# Reshaping a minibinder for the UPF0434 protein P24_03271

A proline in one of the target's loops sits at the heart of this site, ringed by side chains from the binder's strands. The target is the UPF0434 protein P24_03271 from Rhodospirillales, and the binder is a 94-residue minibinder.

Target sequence: MQVTEQEAGQGKATGRDGATGSVDPKLLEILVCPLTKGPLRYDAERQELISDQARLAYPIRDGIPIMLVDEARQLDDSELKRR

Starting binder: DRELPEKLVASLKTEFGLSDEDFDILYDNYVEAYVTKKSGSEITFPINIFESDGKIYFKVMAKDGSGYEMLERGSRNSLDEALDVIVSVVKANL

Predicted complex (target, then binder):
Amino acid sequence: MQVTEQEAGQGKATGRDGATGSVDPKLLEILVCPLTKGPLRYDAERQELISDQARLAYPIRDGIPIMLVDEARQLDDSELKRR
Amino acid sequence: DRELPEKLVASLKTEFGLSDEDFDILYDNYVEAYVTKKSGSEITFPINIFESDGKIYFKVMAKDGSGYEMLERGSRNSLDEALDVIVSVVKANL
């Protein structure tokens, strides 16, 4: 049983969007792409951490980033940066 | 929605004499700043900035060539304090 989820699981009561509400902000601060060691962009709508250089989106499931290449979504051509 | 990254860009523009073309804002929490050093070479600063529980969190990296380096990360109780740190870190790496 996830006691910590119950302590943090008041999201229904607040009604706020889930920008970083389910993800520990410390994780967003410290994580880098495991392939490139580069920056990650947080997509709150999709609950993903995006590595532009690797062209991968790592999923966030139940507030937990899954930093595994095999679990990552490939970016569409429309999502690719020009720089 | 993009208030944080836009204010970050405004601060960097003022401090370093940059223009809109020197930045990419991606999502509500991410900016890349493209700066030309005195030597003439370009350095890129990927910067995350986001608010959570009344604090402003940030991460400043640098890309010089093909590699990334973590320059600074942390949080402050106000946007102005966070921006001051970010500006100081960028200045120290030019």
């Amino acid at each position: 049983m996830q006691v910590t989820e119950q302590e943090a699981g008041q999201g229904k009561a607040t009604g706020r969007d889930g920008a970083t509400g389910s993800v520990d902000p410390k994780l967003l601060e410290i994580l880098v792409c495991p392939l490139t060691k580069g920056p990650l962009r947080y997509d709150a709508e999709r609950q993903e951490l995006i590595s532009d250089q690797a062209r991968l989106a790592y999923p966030i499931r139940d507030g937990i980033p899954i930093m595994l290449v095999d679990e990552a979504r490939q970016l569409d051509d429309s999502e690719l940066k020009r720089r | 929605d993009r208030e944080l990254p836009e204010k970050l860009v405004a601060s960097l523009k003022t401090e370093f004499g940059l223009s809109d073309e020197d930045f990419d804002i991606l999502y509500d929490n991410y900016v890349e700043a493209y700066v030309t050093k005195k030597s003439g070479s370009e350095i890129t600063f990927p910067i995350n900035i986001f608010e959570s529980d009344g604090k402003i969190y940030f991460k400043v990296m640098a890309k010089d060539g093909s590699g990334y380096e973590m320059l600074e990360r942390g949080s402050r109780n106000s946007l102005d304090e966070a921006l001051d740190v970010i500006v100081s870190v960028v200045k120290a790496n030019l």

All structures and binding changes here are computed predictions, not laboratory measurements. Substitutions are made in the binder, and each variant is compared with the reference, the best design so far.

## 1. Position 48

True or false: is N to G at position 48 predicted to cost the binder some binding?

Result: True, predicted binding is lost, and the substitution is dropped. The binder's N48 hydrogen-bonds to the backbone of target L40. Glycine has no side chain to do this and may also loosen its strand. A new contact between binder F50 and target E29 does not compensate.

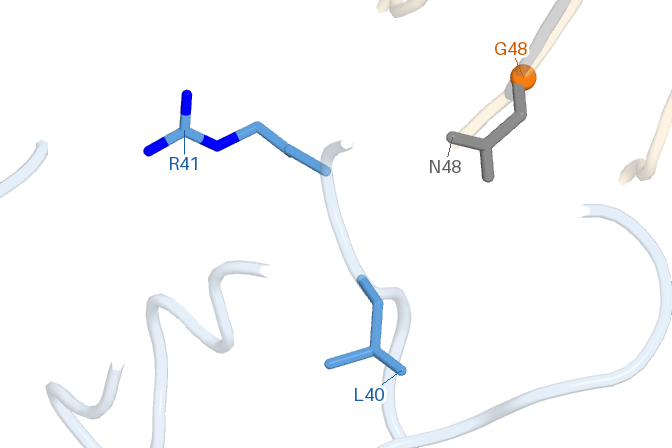
N to G at position 48 near target L40 and R41, with the old side chain gray, the new residue orange and the target blue. Dashes in these pictures mark polar contacts in a single prediction; the discussion ignores those that don't recur across predictions.

## 2. Positions 32 and 59

How do E to Y at position 32 and K to S at position 59 affect predicted binding?

Result: Very unfavourably, so neither is kept. In the reference, binder E32 pairs with target K81 but lies near the like-charged target D52. Binder K59 rests against target E29 and hydrogen-bonds to the backbone of L31. The variant cannot be placed reliably on the target, and neither substitution can be singled out.

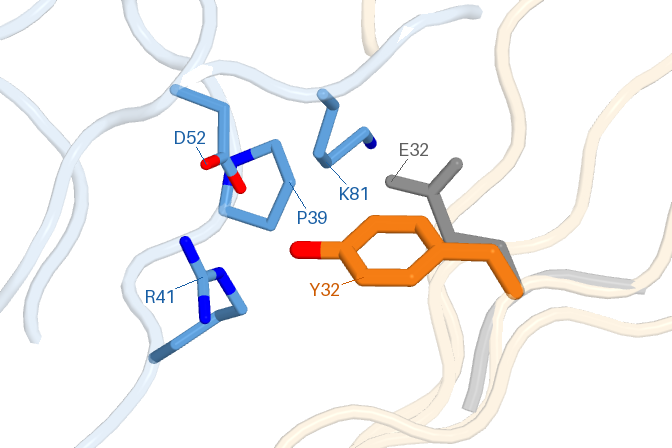
E to Y at position 32, laid onto the reference pose, near target P39, R41, D52 and K81.

## 3. Positions 32 and 68

With E to D at position 32 and Y to L at position 68, does the binder hold on as well as before?

Result: No, it is predicted to hold on far less well, and the reference stays. Aspartate shortens the acid that reaches target K81. Leucine removes a ring lying across target K37, G38 and P39, along with a hydrogen bond to Q53. Either could matter, but the modelled pose is too uncertain to say.

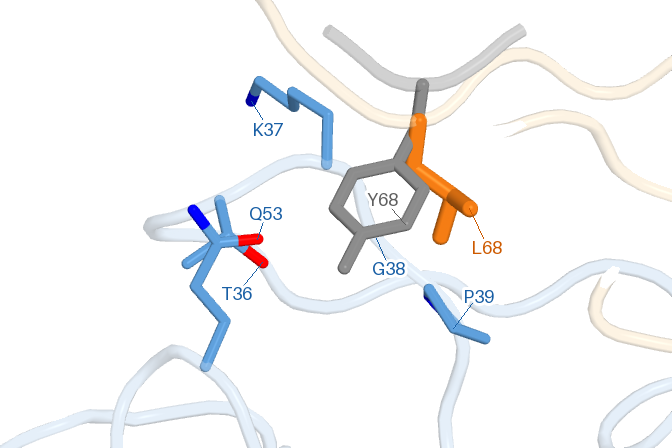
Y to L at position 68, laid onto the reference pose, near target K37, G38, P39 and Q53.

## 4. Positions 58 and 70

Is predicted binding better after F to I at position 58 and M to R at position 70, or not?

Result: Not better; about the same, and neither is kept. Both residues at position 58 only graze target E29. Binder M70 brushes target V32, whereas arginine hydrogen-bonds to the backbone of target I30. An extra bond need not bring a net gain.

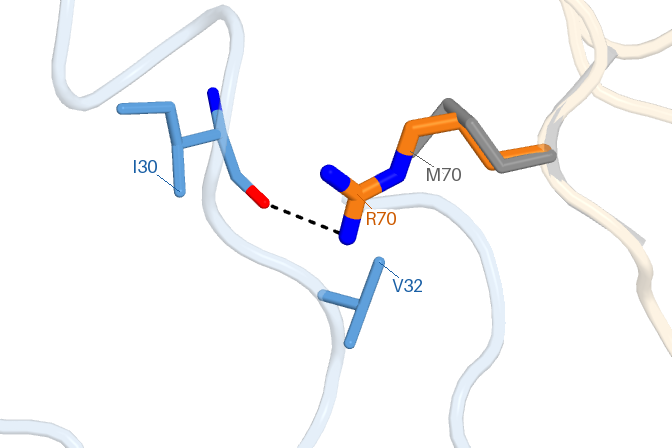
M to R at position 70 near target I30 and V32.

## 5. Position 26

Relative to the reference, does L to D at position 26 give a tighter or a looser binder?

Result: Far tighter in the prediction, and this variant becomes the reference. Leucine lies against target R41 and K81 without balancing their positive charges. Aspartate stays against R41 and forms salt bridges with both, so matching charge probably explains the gain.

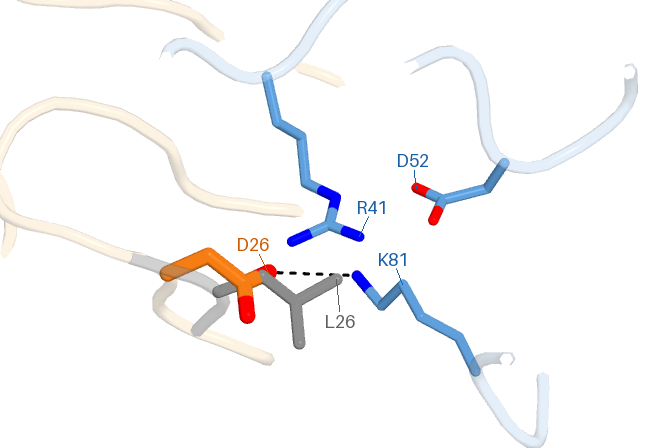
L to D at position 26 near target R41, D52 and K81.

## 6. Position 73

Is predicted binding lower or higher after R to Y at position 73?

Result: Much lower, so arginine stays. Both side chains lie against E29 and I30 in the target's helix, but only arginine makes a salt bridge with E29. The backbone hydrogen bond from binder G74 to E29 also disappears. New packing by binder Y57 and M70 apparently cannot replace these polar links.

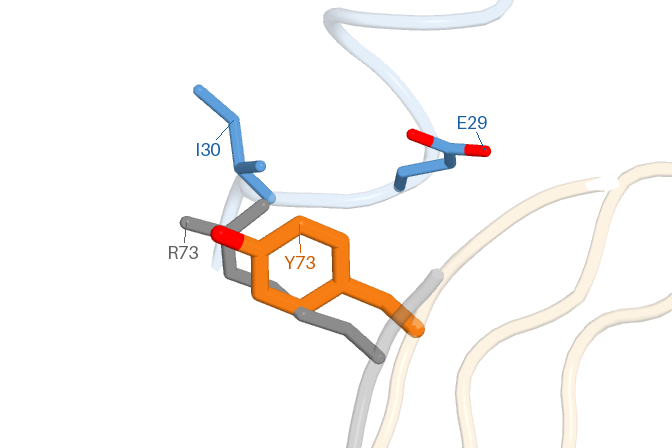
R to Y at position 73 near target E29 and I30.

## 7. Position 34

True or false: is Y to D at position 34 expected to weaken binding?

Result: True, predicted binding falls sharply, and tyrosine stays. Aspartate trades the ring's packing against target R83 for a salt bridge. Meanwhile, binder E21 loses its hydrogen bond to R83, binder D26 its bridge to target K81, and binder Y27 its contact with target R41. The ring may help position the target's tail for neighbouring contacts.

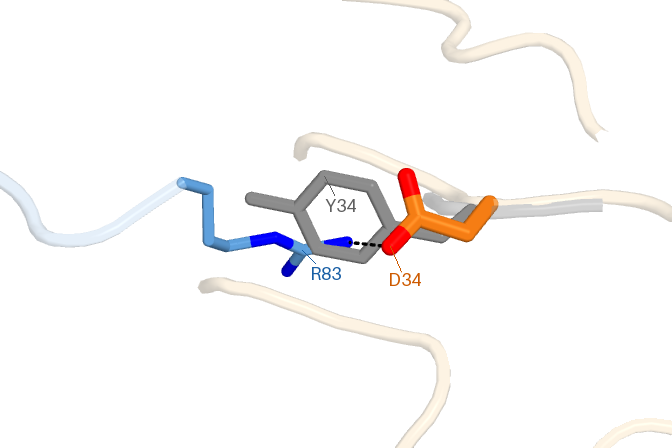
Y to D at position 34 near target R83.

## 8. Position 61

What is the predicted effect of M to F at position 61 on binding?

Result: Unfavourable, so methionine stays. Both residues touch target V32, G38 and P39. Binder Y57 and Y68 add packing, but binder G74 loses its hydrogen bond to target E29. A rigid ring may fit less easily than flexible methionine, though the local contacts do not show why.

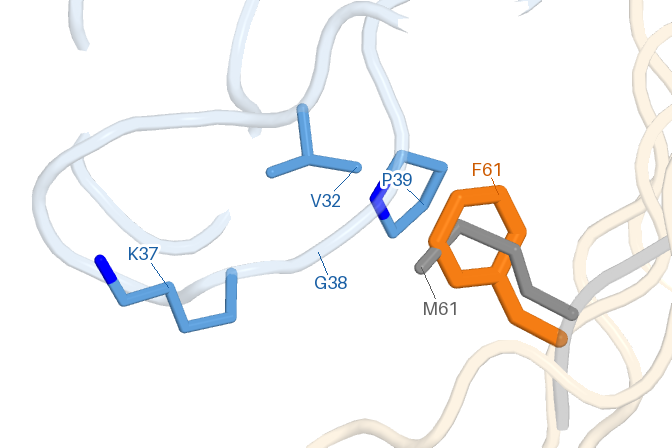
M to F at position 61 near target V32, G38 and P39.

## 9. Positions 34 and 73

With Y to E at position 34 and R to H at position 73, does the binder still hold on as well?

Result: No, its modelled hold is far weaker, and both are dropped. Glutamate makes no lasting contact where tyrosine meets target R83. Histidine still touches target E29 and I30, but offers E29 a hydrogen bond in place of a salt bridge. Binder E21 and Y27 also lose contacts. Either substitution could be responsible, or both.

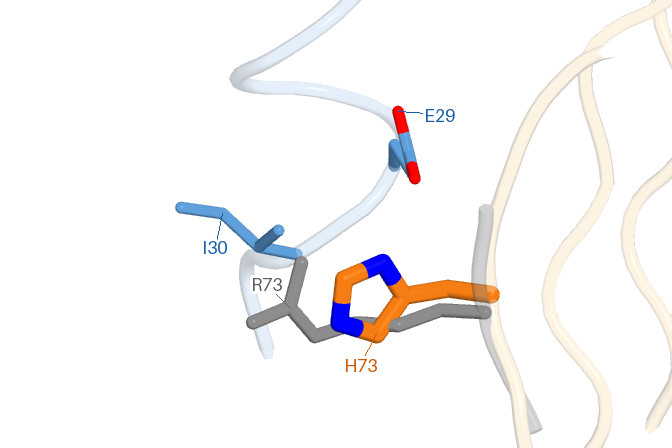
R to H at position 73 near target E29 and I30.

## 10. Position 46

Is binding predicted to be better after P to H at position 46, or not?

Result: Not; it is far worse, and proline stays. Histidine still meets target P39, but the pose shifts. Despite new contacts elsewhere, binder D26 loses its packing and salt bridge with target R41. The compact proline probably lets the binder seat in a way the larger ring does not.

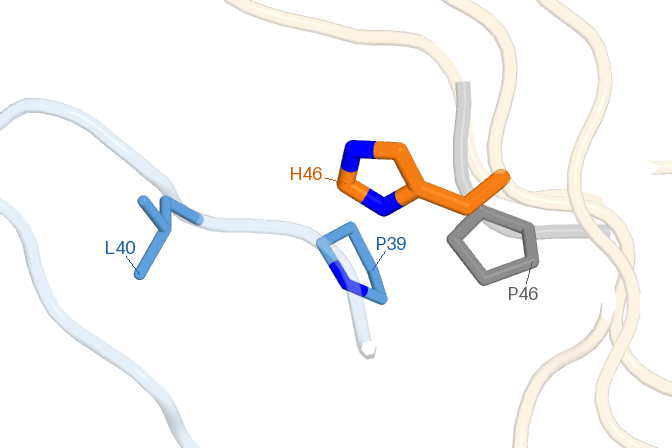
P to H at position 46 near target P39 and L40.

## 11. Position 68

Does Y to L at position 68, on its own, make a tighter or a looser binder than the reference?

Result: Far looser, as modelled, so tyrosine stays. Leucine keeps contact with target G38 and P39 but no longer reaches Q53, suggesting that the long ring and its polar tip matter. This could also account for the loss in variant 3, though it does not show that D at position 32 is harmless.

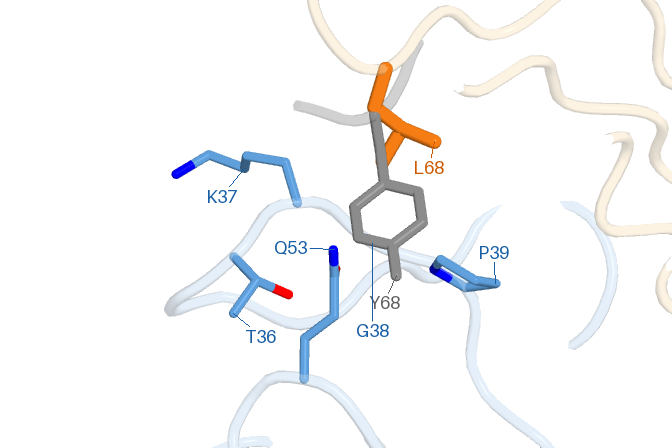
Y to L at position 68 near target G38, P39 and Q53.

## 12. Positions 21 and 27

Is predicted binding lower or higher after E to I at position 21 and Y to F at position 27?

Result: Higher, and both enter the reference. Phenylalanine keeps the ring's packing against target R41, Y42, D43 and I50 while giving up the hydrogen bond to D43. Position 21 loses its backbone hydrogen bond to target R83, but binder D22 gains a salt bridge there. The tyrosine hydroxyl seems dispensable, although neither substitution can take the credit alone.

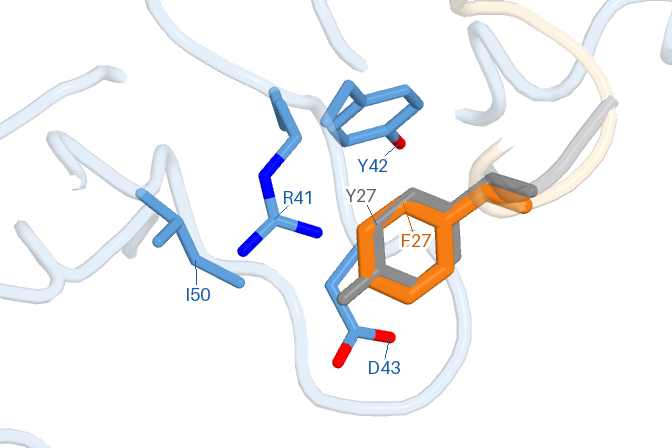
Y to F at position 27 near target R41, Y42, D43 and I50.

## 13. Position 50

True or false: would F to R at position 50 cost some predicted binding?

Result: True, and the variant is set aside. Phenylalanine covers target T20, P25, L28 and E29, whereas arginine touches L28 and Y42. Binder R73 also loses its salt bridge to target E29 and its contact with I30. This partly nonpolar patch appears to suit a ring better than a charged chain.

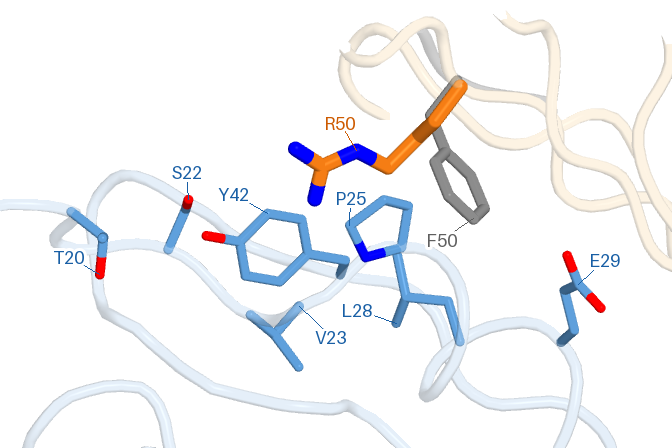
F to R at position 50 near target T20, P25, L28, E29 and Y42.

## 14. Position 24

How would you characterise the effect of D to E at position 24?

Result: Neutral; predicted binding is essentially unaltered, and the reference stands. Aspartate only skims target K81 and R83, while the longer glutamate forms a salt bridge with K81. That lysine already pairs with binder D26, so another partner may add little.

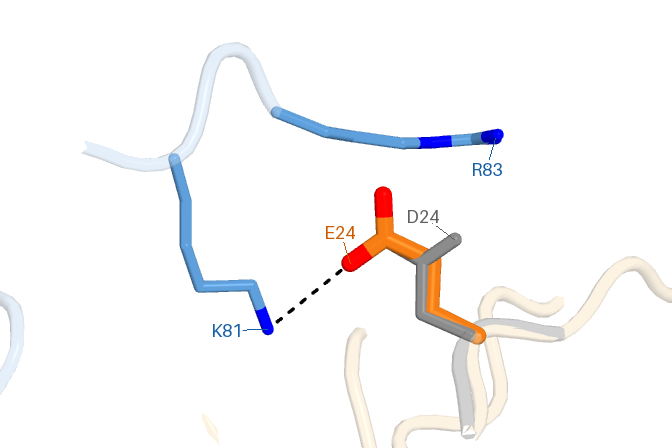
D to E at position 24 near target K81 and R83.

## 15. Position 59

Does the variant with K to Y at position 59 hold onto the target as well as before?

Result: No, its computed hold is much weaker, so lysine stays. Lysine hydrogen-bonds to the backbone of target L28 and L31, near the end of a helix, where carbonyl oxygens typically welcome a positive charge. Tyrosine still touches target E29, adds P39 and bonds to the L40 backbone instead. Binder N29 also loses its bond to the backbone of target Y42. The new contacts seem a poor exchange.

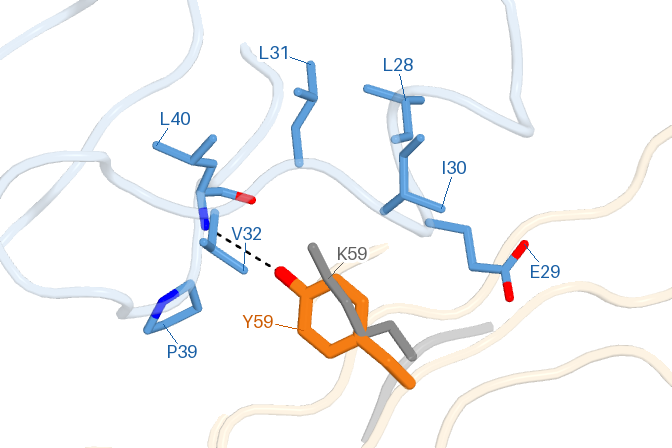
K to Y at position 59 near target L28, E29, L31, P39 and L40.

## 16. Positions 1 and 52

Is predicted binding better after D to S at position 1 and S to D at position 52, or not?

Result: Not better; it is about the same, and neither is kept. Binder position 1 has no lasting target contact in either form, and binder position 52 touches target P25 with either side chain.

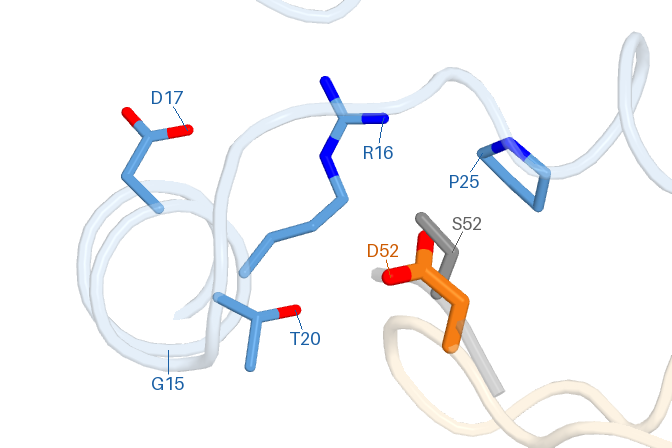
S to D at binder position 52 near target R16, T20 and P25.

## What the target wants from a binder

The best design is variant 12, predicted to bind far better than the start. It carries E to I at position 21, L to D at position 26 and Y to F at position 27.

Final binder: DRELPEKLVASLKTEFGLSDIDFDIDFDNYVEAYVTKKSGSEITFPINIFESDGKIYFKVMAKDGSGYEMLERGSRNSLDEALDVIVSVVKANL

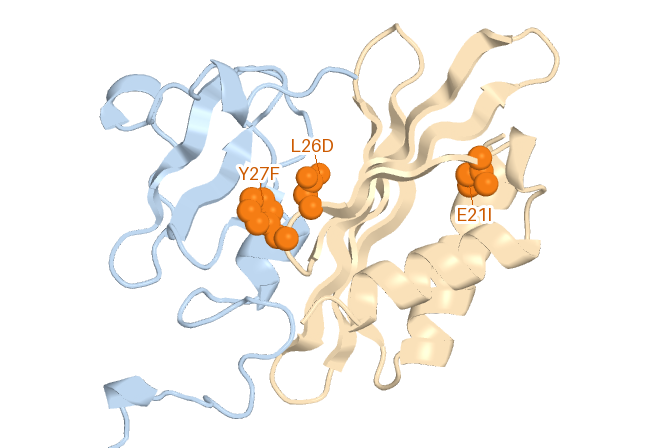
The final complex, with the target pale blue, the binder pale orange and side chains that differ from the start as orange spheres.

The predictions favour matched charges at particular places: aspartate at binder position 26 for target R41 and K81, and arginine at 73 for target E29. They also favour side chains that hydrogen-bond to the target's backbone, especially asparagine at 48 and lysine at 59.

Around target P39, they favour the binder's compact P46, flexible M61 and long aromatic Y68. Rings also suit binder position 50 against the target's helix, 34 against target R83, and 27 against the strand carrying target R41, where phenylalanine suffices.

The predictions argue against bulkier rings at binder positions 46 and 61, charged replacements at 34 and 50, and removing the positive charge at 59 or 73. A new salt bridge or hydrogen bond is no guarantee of better predicted binding, so weigh it against the contacts it displaces.